# Substitutions in a nanobody against a bacterial thioesterase superfamily protein

The nanobody covers a patch of this bacterial thioesterase superfamily protein that takes in an exposed strand, neighbouring loops and helices. Charged and hydrophobic side chains lie side by side there.

Target sequence: MKPDLSCELEIDPAFHDLDMMEIVWHGHYVKYLELARAVILRKHDYDWPQMRESGYGWPVVEMKLKYVSPIHYKQRIIVRAEITEWENRLRFDYLLRDADTGRKVNQAHTIQVAVSLKTGEMEYVCPEVLWKKLGVWPG

Starting nanobody: QVQLQESGGGLVQPGGSLRLSCAASGDVSNALEIGWYRQSPGKQRELVATIISGGETVHVYSVKGRFTISRENAKNAWYLQMNSLKPEDTGVYYCHAELSPFTLSWGQGTQVTVSS

The predicted pose of the binder on its target:
């Protein structure tokens, strides 16, 4: 079977708490990315507790968000996320769309690298445990 | 450490409804995430619905419009109302809470079976 490296989520912004200030907008986007990442990793039993048990931290070392249009009050959002790189770094790509129109509102990626918890050193090749958990291998 | 206990699972016909409950042993009002996952036989564990910090609700697309998550902070509990149940909703349902980045809790699971 081919591994399932993606998720698609519908997010309904909090009805009782919405304020469309820019500060709130940035915080909401990052939370959505973090949840989508967790959903994929939990499918593969490699959320942070399993990462720690395997001897590795996985800090985010790069995050890029391209803001195409703002999210408005009561706007429902579809978040699609997918792991797209796993050999030297762990990369997730994200597409956020308006749930009603399908138009893109945001596009993003995050990059994590493995850091040995024993030595503190960054691994230039992702550890084999990641590949086993995801059901992939280097090309 | 917070312990979670599910209840409300069972056998139901397609089109029926069930309400799952999760009771937490301690205060979860400030949790980063509370919600529900499920796992069908031979399949991976998947998100069903969650409430994240700030109050947003999130559902996996396959349950859109059929399932509703809610919470009752005074009782340290949250609920999953499942309507229009389908055979593909069959699985073990786990409640889940993330109290902090290093404090994750899972319940032991409750079986939901949808079959005619």
């Amino acid at each position: 079977m081919k591994p399932d490296l993606s998720c698609e989520l519908e997010i309904d912004p909090a009805f009782h708490d919405l304020d469309m200030m820019e500060i709130v907008w940035h915080g909401h986007y990052v939370k959505y990315l973090e949840l989508a990442r967790a959903v994929i990793l939990r499918k593969h039993d490699y959320d942070w507790p399993q990462m720690r048990e395997s001897g590795y931290g996985w800090p985010v070392v790069e995050m890029k968000l391209k803001y195409v249009s703002p999210i408005h009050y009561k706007q429902r959002i579809i978040v699609r996320a997918e792991i797209t790189e796993w050999e030297n770094r762990l990369r997730f790509d994200y597409l956020l769309r308006d749930a009603d129109t399908g138009r893109k509102v945001n596009q993003a990626h995050t990059i994590q690298v493995a850091v040995s918890l024993k030595t503190g050193e960054m691994e230039y090749v992702c550890p084999e445990v990641l590949w086993k958990k995801l059901g992939v291998w280097p090309g | 450490q917070v312990q979670l206990q599910e209840s409300g699972g069972g056998l139901v016909q397609p089109g029926g409804s069930l309400r799952l409950s999760c009771a937490a042993s301690g205060d979860v009002s400030n949790a980063l995430e509370i919600g529900w996952y499920r796992q069908s036989p031979g399949k991976q564990r998947e998100l069903v619905a969650t409430i994240i910090s700030g109050g947003e609700t999130v559902h996996v697309y396959s349950v859109k419009g059929r399932f509703t998550i809610s919470r009752e902070n005074a009782k340290n509990a949250w609920y999953l109302q499942m309507n229009s149940l389908k055979p593909e909703d069959t699985g073990v349902y786990y409640c889940h809470a993330e109290l902090s980045p290093f404090t994750l809790s899972w319940g032991q699971g409750t079986q939901v079976t949808v079959s005619s």

Residues are numbered sequentially along each chain, not by an antibody scheme. All structures and outcomes here are computational predictions, with nothing measured experimentally. Each candidate is built on the current lead, the best design so far, and compared with it.

## Pro101Arg

In the binder's CDR3, Pro101 only grazes target Trp48. Does Pro101Arg strengthen the hold on the target?

Result: Yes, predicted binding strengthens, and this candidate becomes the current lead. Arg101 forms a salt bridge with target Glu34, which proline cannot do and which probably explains the gain.

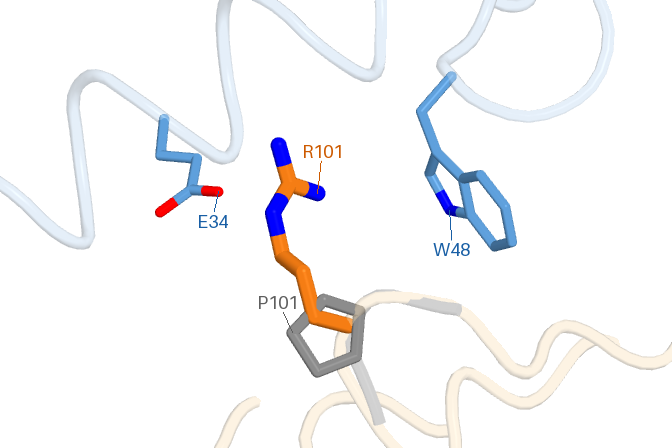
Pro101Arg, with the old side chain in gray, the new one in orange, and target Glu34 and Trp48 in blue. Throughout, dashed lines are the polar contacts of just the one model drawn; the text counts only contacts that most of the models share.

## Glu56Pro

Glu56, in CDR2, forms a salt bridge with target Lys31, hydrogen-bonds to Tyr32 and rests against Ile11, Asp12 and Pro13. Is binding tighter, looser or the same with Glu56Pro?

Result: Much looser, by prediction. Proline still meets target Ile11 and Tyr32, but the salt bridge goes, as do backbone hydrogen bonds from binder Ser53 and Gly54. Losing the charge is a likely cause, and proline may also distort the loop.

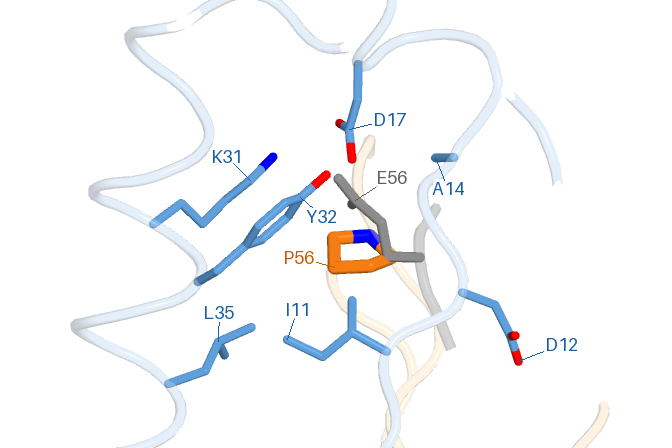
Glu56Pro beside target Ile11, Lys31 and Tyr32.

## Thr57Asn and Glu98Ile

CDR2's Thr57 hydrogen-bonds to target Asp12 through both backbone and side chain, while CDR3's Glu98 forms a salt bridge with target Arg42. Should Thr57Asn with Glu98Ile be avoided?

Result: Yes, predicted binding drops sharply. The candidate cannot be placed reliably on the target, so no contacts explain the drop, and neither substitution can be blamed alone.

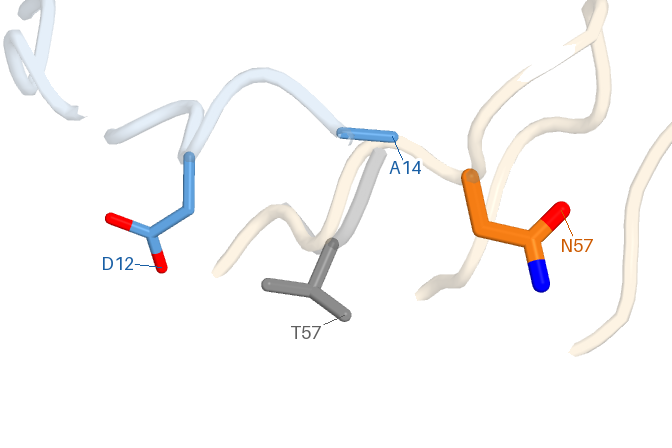
Thr57Asn, overlaid on the current lead's pose, near target Asp12 and Ala14.

## Glu98Thr and Leu104Ile

In CDR3, Glu98 pairs with target Arg42, and Leu104 lies against target Trp48 and Pro49. Are Glu98Thr and Leu104Ile together expected to enhance or reduce affinity?

Result: They are expected to do neither, and are not kept. Thr98 hydrogen-bonds to target Arg42, while Ile104 retains the Pro49 contact. This suggests that the salt bridge from position 98 is dispensable.

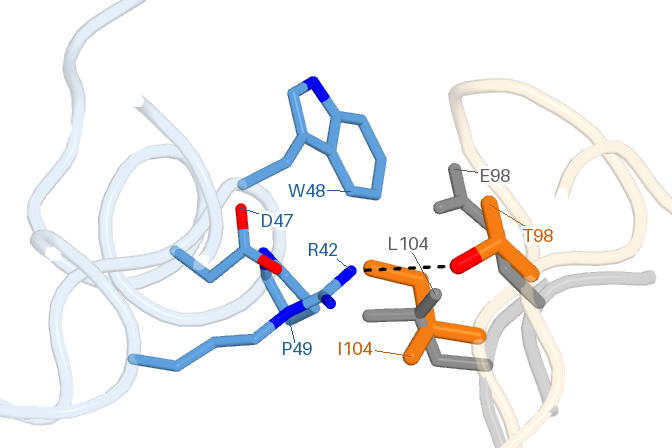
Glu98Thr and Leu104Ile with target Arg42, Trp48 and Pro49.

## Gly54Ser

The backbone of Gly54, in CDR2, hydrogen-bonds to target His16. Does Gly54Ser strengthen the binder's grip?

Result: No, modelled binding gets far weaker. Serine keeps that bond, leans on His16 and hydrogen-bonds to target Lys31, while binder Ser53 loses its own bond to Lys31. These contacts do not explain so large a fall; the loop may need a backbone shape that favors glycine.

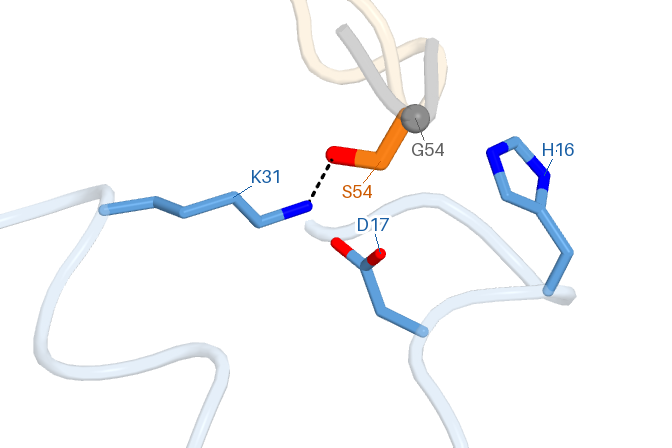
Gly54Ser near target His16, Asp17 and Lys31.

## Thr57Arg and Glu98Met

Binder Thr57 still hydrogen-bonds to target Asp12, and binder Glu98 still pairs with target Arg42. What is the verdict on Thr57Arg with Glu98Met: tighter, looser or the same?

Result: Tighter, as computed, and both substitutions carry forward. Arg57 preserves the backbone bond to Asp12, whereas Met98 scarcely reaches Arg42. Elsewhere, binder Tyr61 gains a backbone bond with target Glu8, and binder Lys64 loses a salt bridge with target Glu10. Arginine may suit this acidic strand, but the effects of the two substitutions cannot be separated.

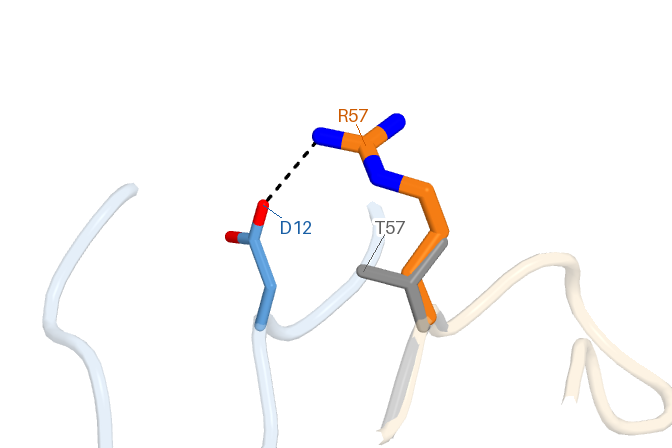
Thr57Arg beside target Asp12.

## Glu56Asp

CDR2's Glu56 now touches target Ile11, Pro13, Ala14 and Tyr32, and pairs with Lys31. Should Glu56Asp be avoided?

Result: No, it boosts predicted binding and joins the current lead. Aspartate keeps the salt bridge and adds a hydrogen bond to the backbone of target Ala14. The shorter acid seems to fit better, despite the like charge of target Asp17 nearby.

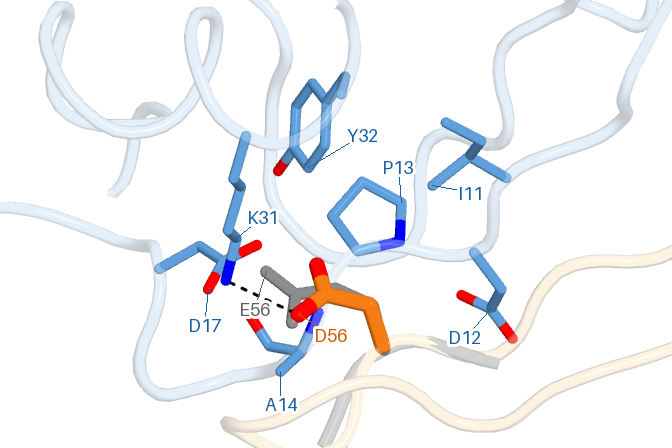
Glu56Asp among target Pro13, Ala14, Asp17 and Lys31.

## Asp56Met and Arg101Lys

Asp56 in CDR2 and Arg101 in CDR3 form salt bridges with target Lys31 and Glu34, respectively. Is Asp56Met with Arg101Lys expected to enhance or reduce affinity?

Result: The pair is expected to reduce it greatly. Met56 lies against target Ile11 and Tyr32, and Lys101 against target Trp48, but neither salt bridge survives. Lost charge pairing is a plausible cause, though this candidate alone cannot show which substitution is responsible.

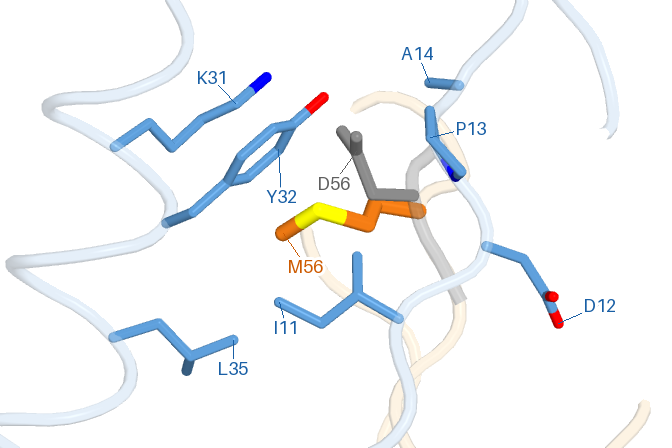
Asp56Met near target Ile11, Lys31 and Tyr32.

## His59Arg

His59, in CDR2, bonds backbone to backbone with target Glu10. Does His59Arg strengthen the hold on the target?

Result: No, binding is predicted to weaken. Arginine keeps the backbone bond and adds a salt bridge with Glu10, but also approaches target Arg76. That repulsion, along with binder Thr50 and Ile52 losing their packing against target Leu35, may outweigh the new pairing.

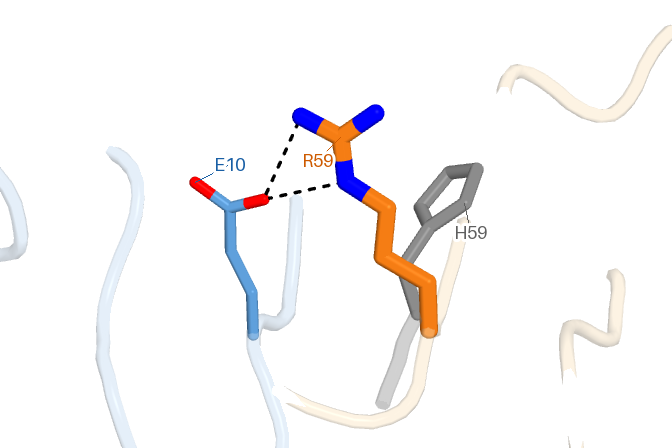
His59Arg beside target Glu10.

## Val58Tyr

CDR2's Val58 nestles among target Leu9, Ile11 and Leu35. Does Val58Tyr leave binding tighter, looser or the same?

Result: Far looser in the prediction, which finds no dependable bound arrangement. Tyrosine is probably too bulky for this hydrophobic spot between strand and helix.

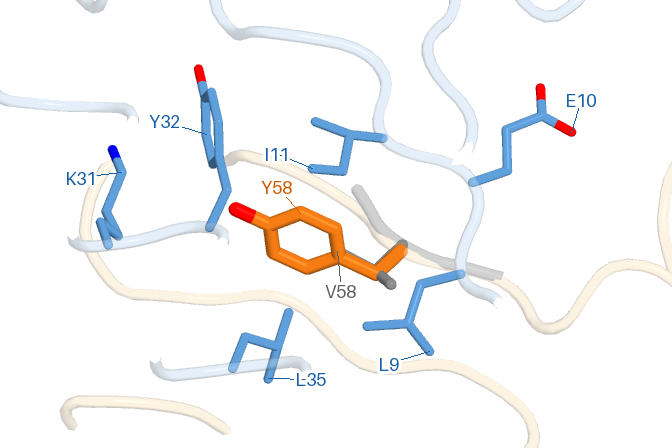
Val58Tyr with target Leu9, Ile11 and Leu35.

## Arg101Gln

In the current lead, CDR3's Arg101 forms a salt bridge with target Glu34. Should Arg101Gln be avoided?

Result: Yes, computed binding drops. Glutamine rests on target Trp48 but has no charge to offer Glu34, suggesting that packing alone does not replace the salt bridge.

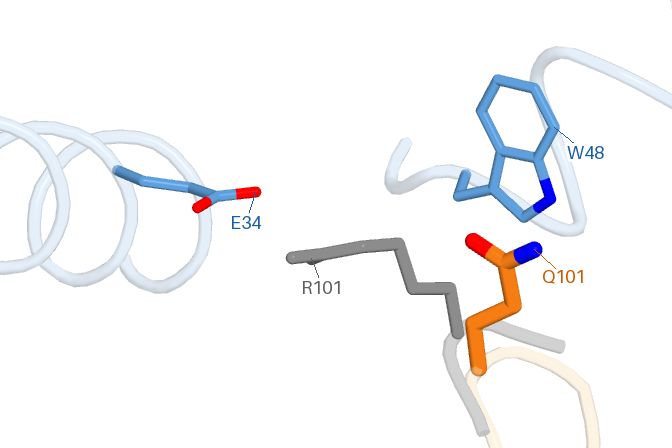
Arg101Gln near target Glu34 and Trp48.

## Arg101Lys

Binder Arg101 therefore remains paired with target Glu34. Is Arg101Lys on its own expected to enhance or reduce affinity?

Result: It is expected to enhance affinity, and this candidate becomes the current lead. Lysine both pairs with Glu34 and lies against target Trp48, a combination that may explain its advantage. This also points to Asp56Met as the likely liability in the earlier pair.

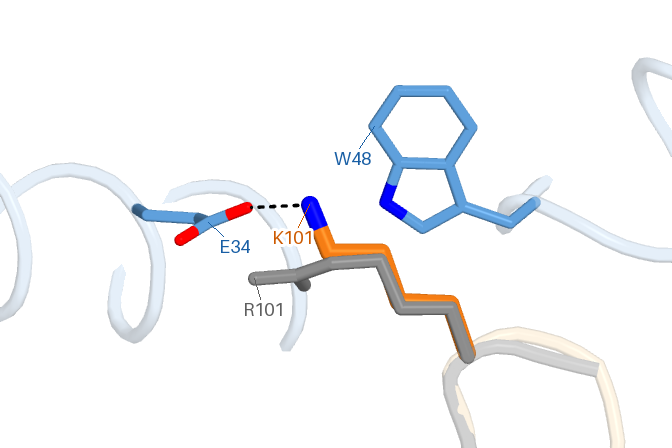
Arg101Lys near target Glu34 and Trp48.

## Gly55Val

Gly55, in CDR2, makes only faint contact with target Ala14. Does Gly55Val strengthen the binder's grip?

Result: No, predicted binding gets much weaker. Valine merely brushes target Ile11, Asp12, Ala14 and Tyr32, while binder Asp56 loses its packing against target Pro13. A branched side chain may push the loop out of shape.

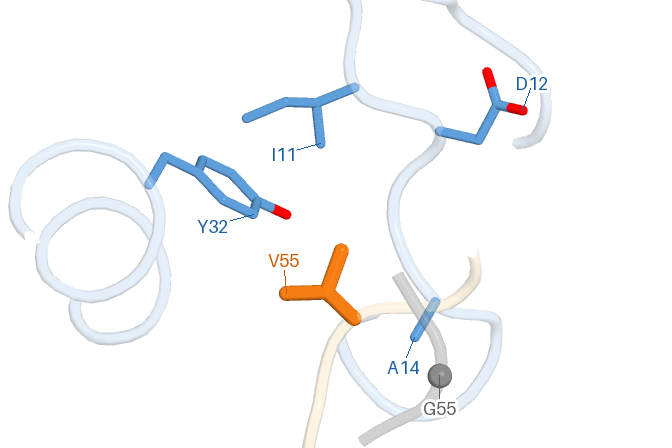
Gly55Val among target Ile11, Asp12, Ala14 and Tyr32.

## Gly55Trp

The current lead retains Gly55, just within reach of target Ala14. What is the verdict on Gly55Trp: tighter, looser or the same?

Result: Much looser, as modelled. Tryptophan settles against target Ala14 and His16, but binder Asp56 loses its packing with Pro13 and Ala14. Since both valine and tryptophan disturb this neighbour, the loop probably depends on glycine's small size or flexibility.

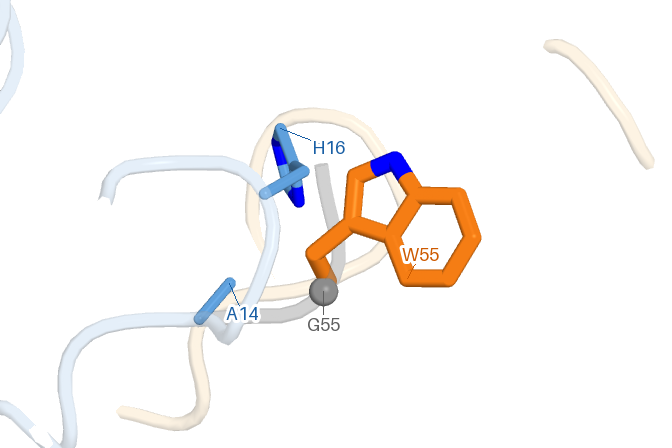
Gly55Trp beside target Ala14 and His16.

## Thr50Gly and Phe102Leu

CDR2's Thr50 lightly touches target Leu35, and CDR3's Phe102 rests against target Trp48, Pro49 and Arg52. Should Thr50Gly with Phe102Leu be avoided?

Result: Yes, predicted binding falls steeply. Gly50 makes no lasting contact, and Leu102 keeps Trp48 and Arg52 but loses Pro49. Binder Gln44, Met98 and Leu104 gain contacts, evidently without compensating. Losing the aromatic ring, loosening the base of CDR2, or both could be responsible.

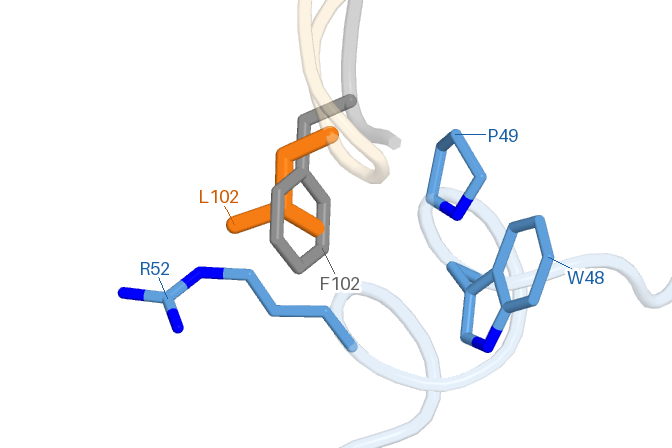
Phe102Leu with target Trp48, Pro49 and Arg52.

## Glu56Asp, Thr57Arg, Glu98Met and Pro101Lys together

The best design overall carries these four substitutions and is predicted to bind far better than the starting nanobody, with a confidently modelled interface.

Final nanobody: QVQLQESGGGLVQPGGSLRLSCAASGDVSNALEIGWYRQSPGKQRELVATIISGGDRVHVYSVKGRFTISRENAKNAWYLQMNSLKPEDTGVYYCHAMLSKFTLSWGQGTQVTVSS

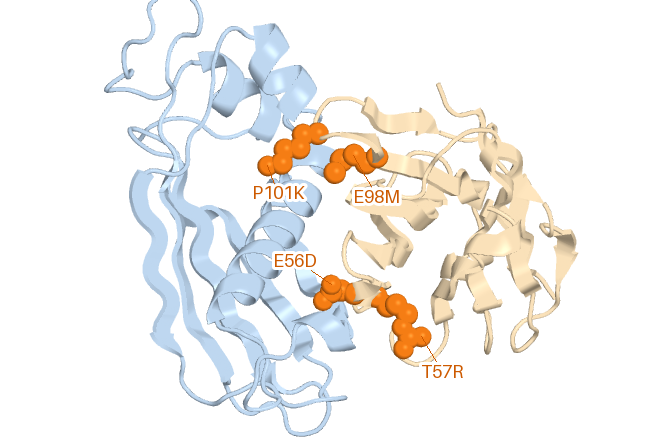
The final complex, with the target in pale blue, the binder in pale orange and side chains that differ from the start as orange spheres.

## What does this target want from a binder?

The predictions favor a binder that runs along the target's exposed strand, with binder Arg57, His59 and Tyr61 bonding backbone to backbone with target Asp12, Glu10 and Glu8. In the final model, Arg57 also forms a salt bridge with Asp12. A compact hydrophobic side chain at binder position 58 suits the spot between target Leu9, Ile11 and Leu35.

They also favor matched charges of suitable length: a short acid at binder position 56 for target Lys31, and a positive residue at 101, preferably lysine, for target Glu34 and Trp48. Binder Glu33 and Tyr37 engage target Arg42, though neither is varied here, and position 98 need not be acidic. Binder Phe102 covers target Trp48, Pro49 and Arg52, and seems worth keeping along with Thr50.

The predictions argue against replacing binder Gly54 or Gly55, removing the charge at 56 or 101, putting a bulky ring at 58, or placing arginine at 59, close to target Arg76.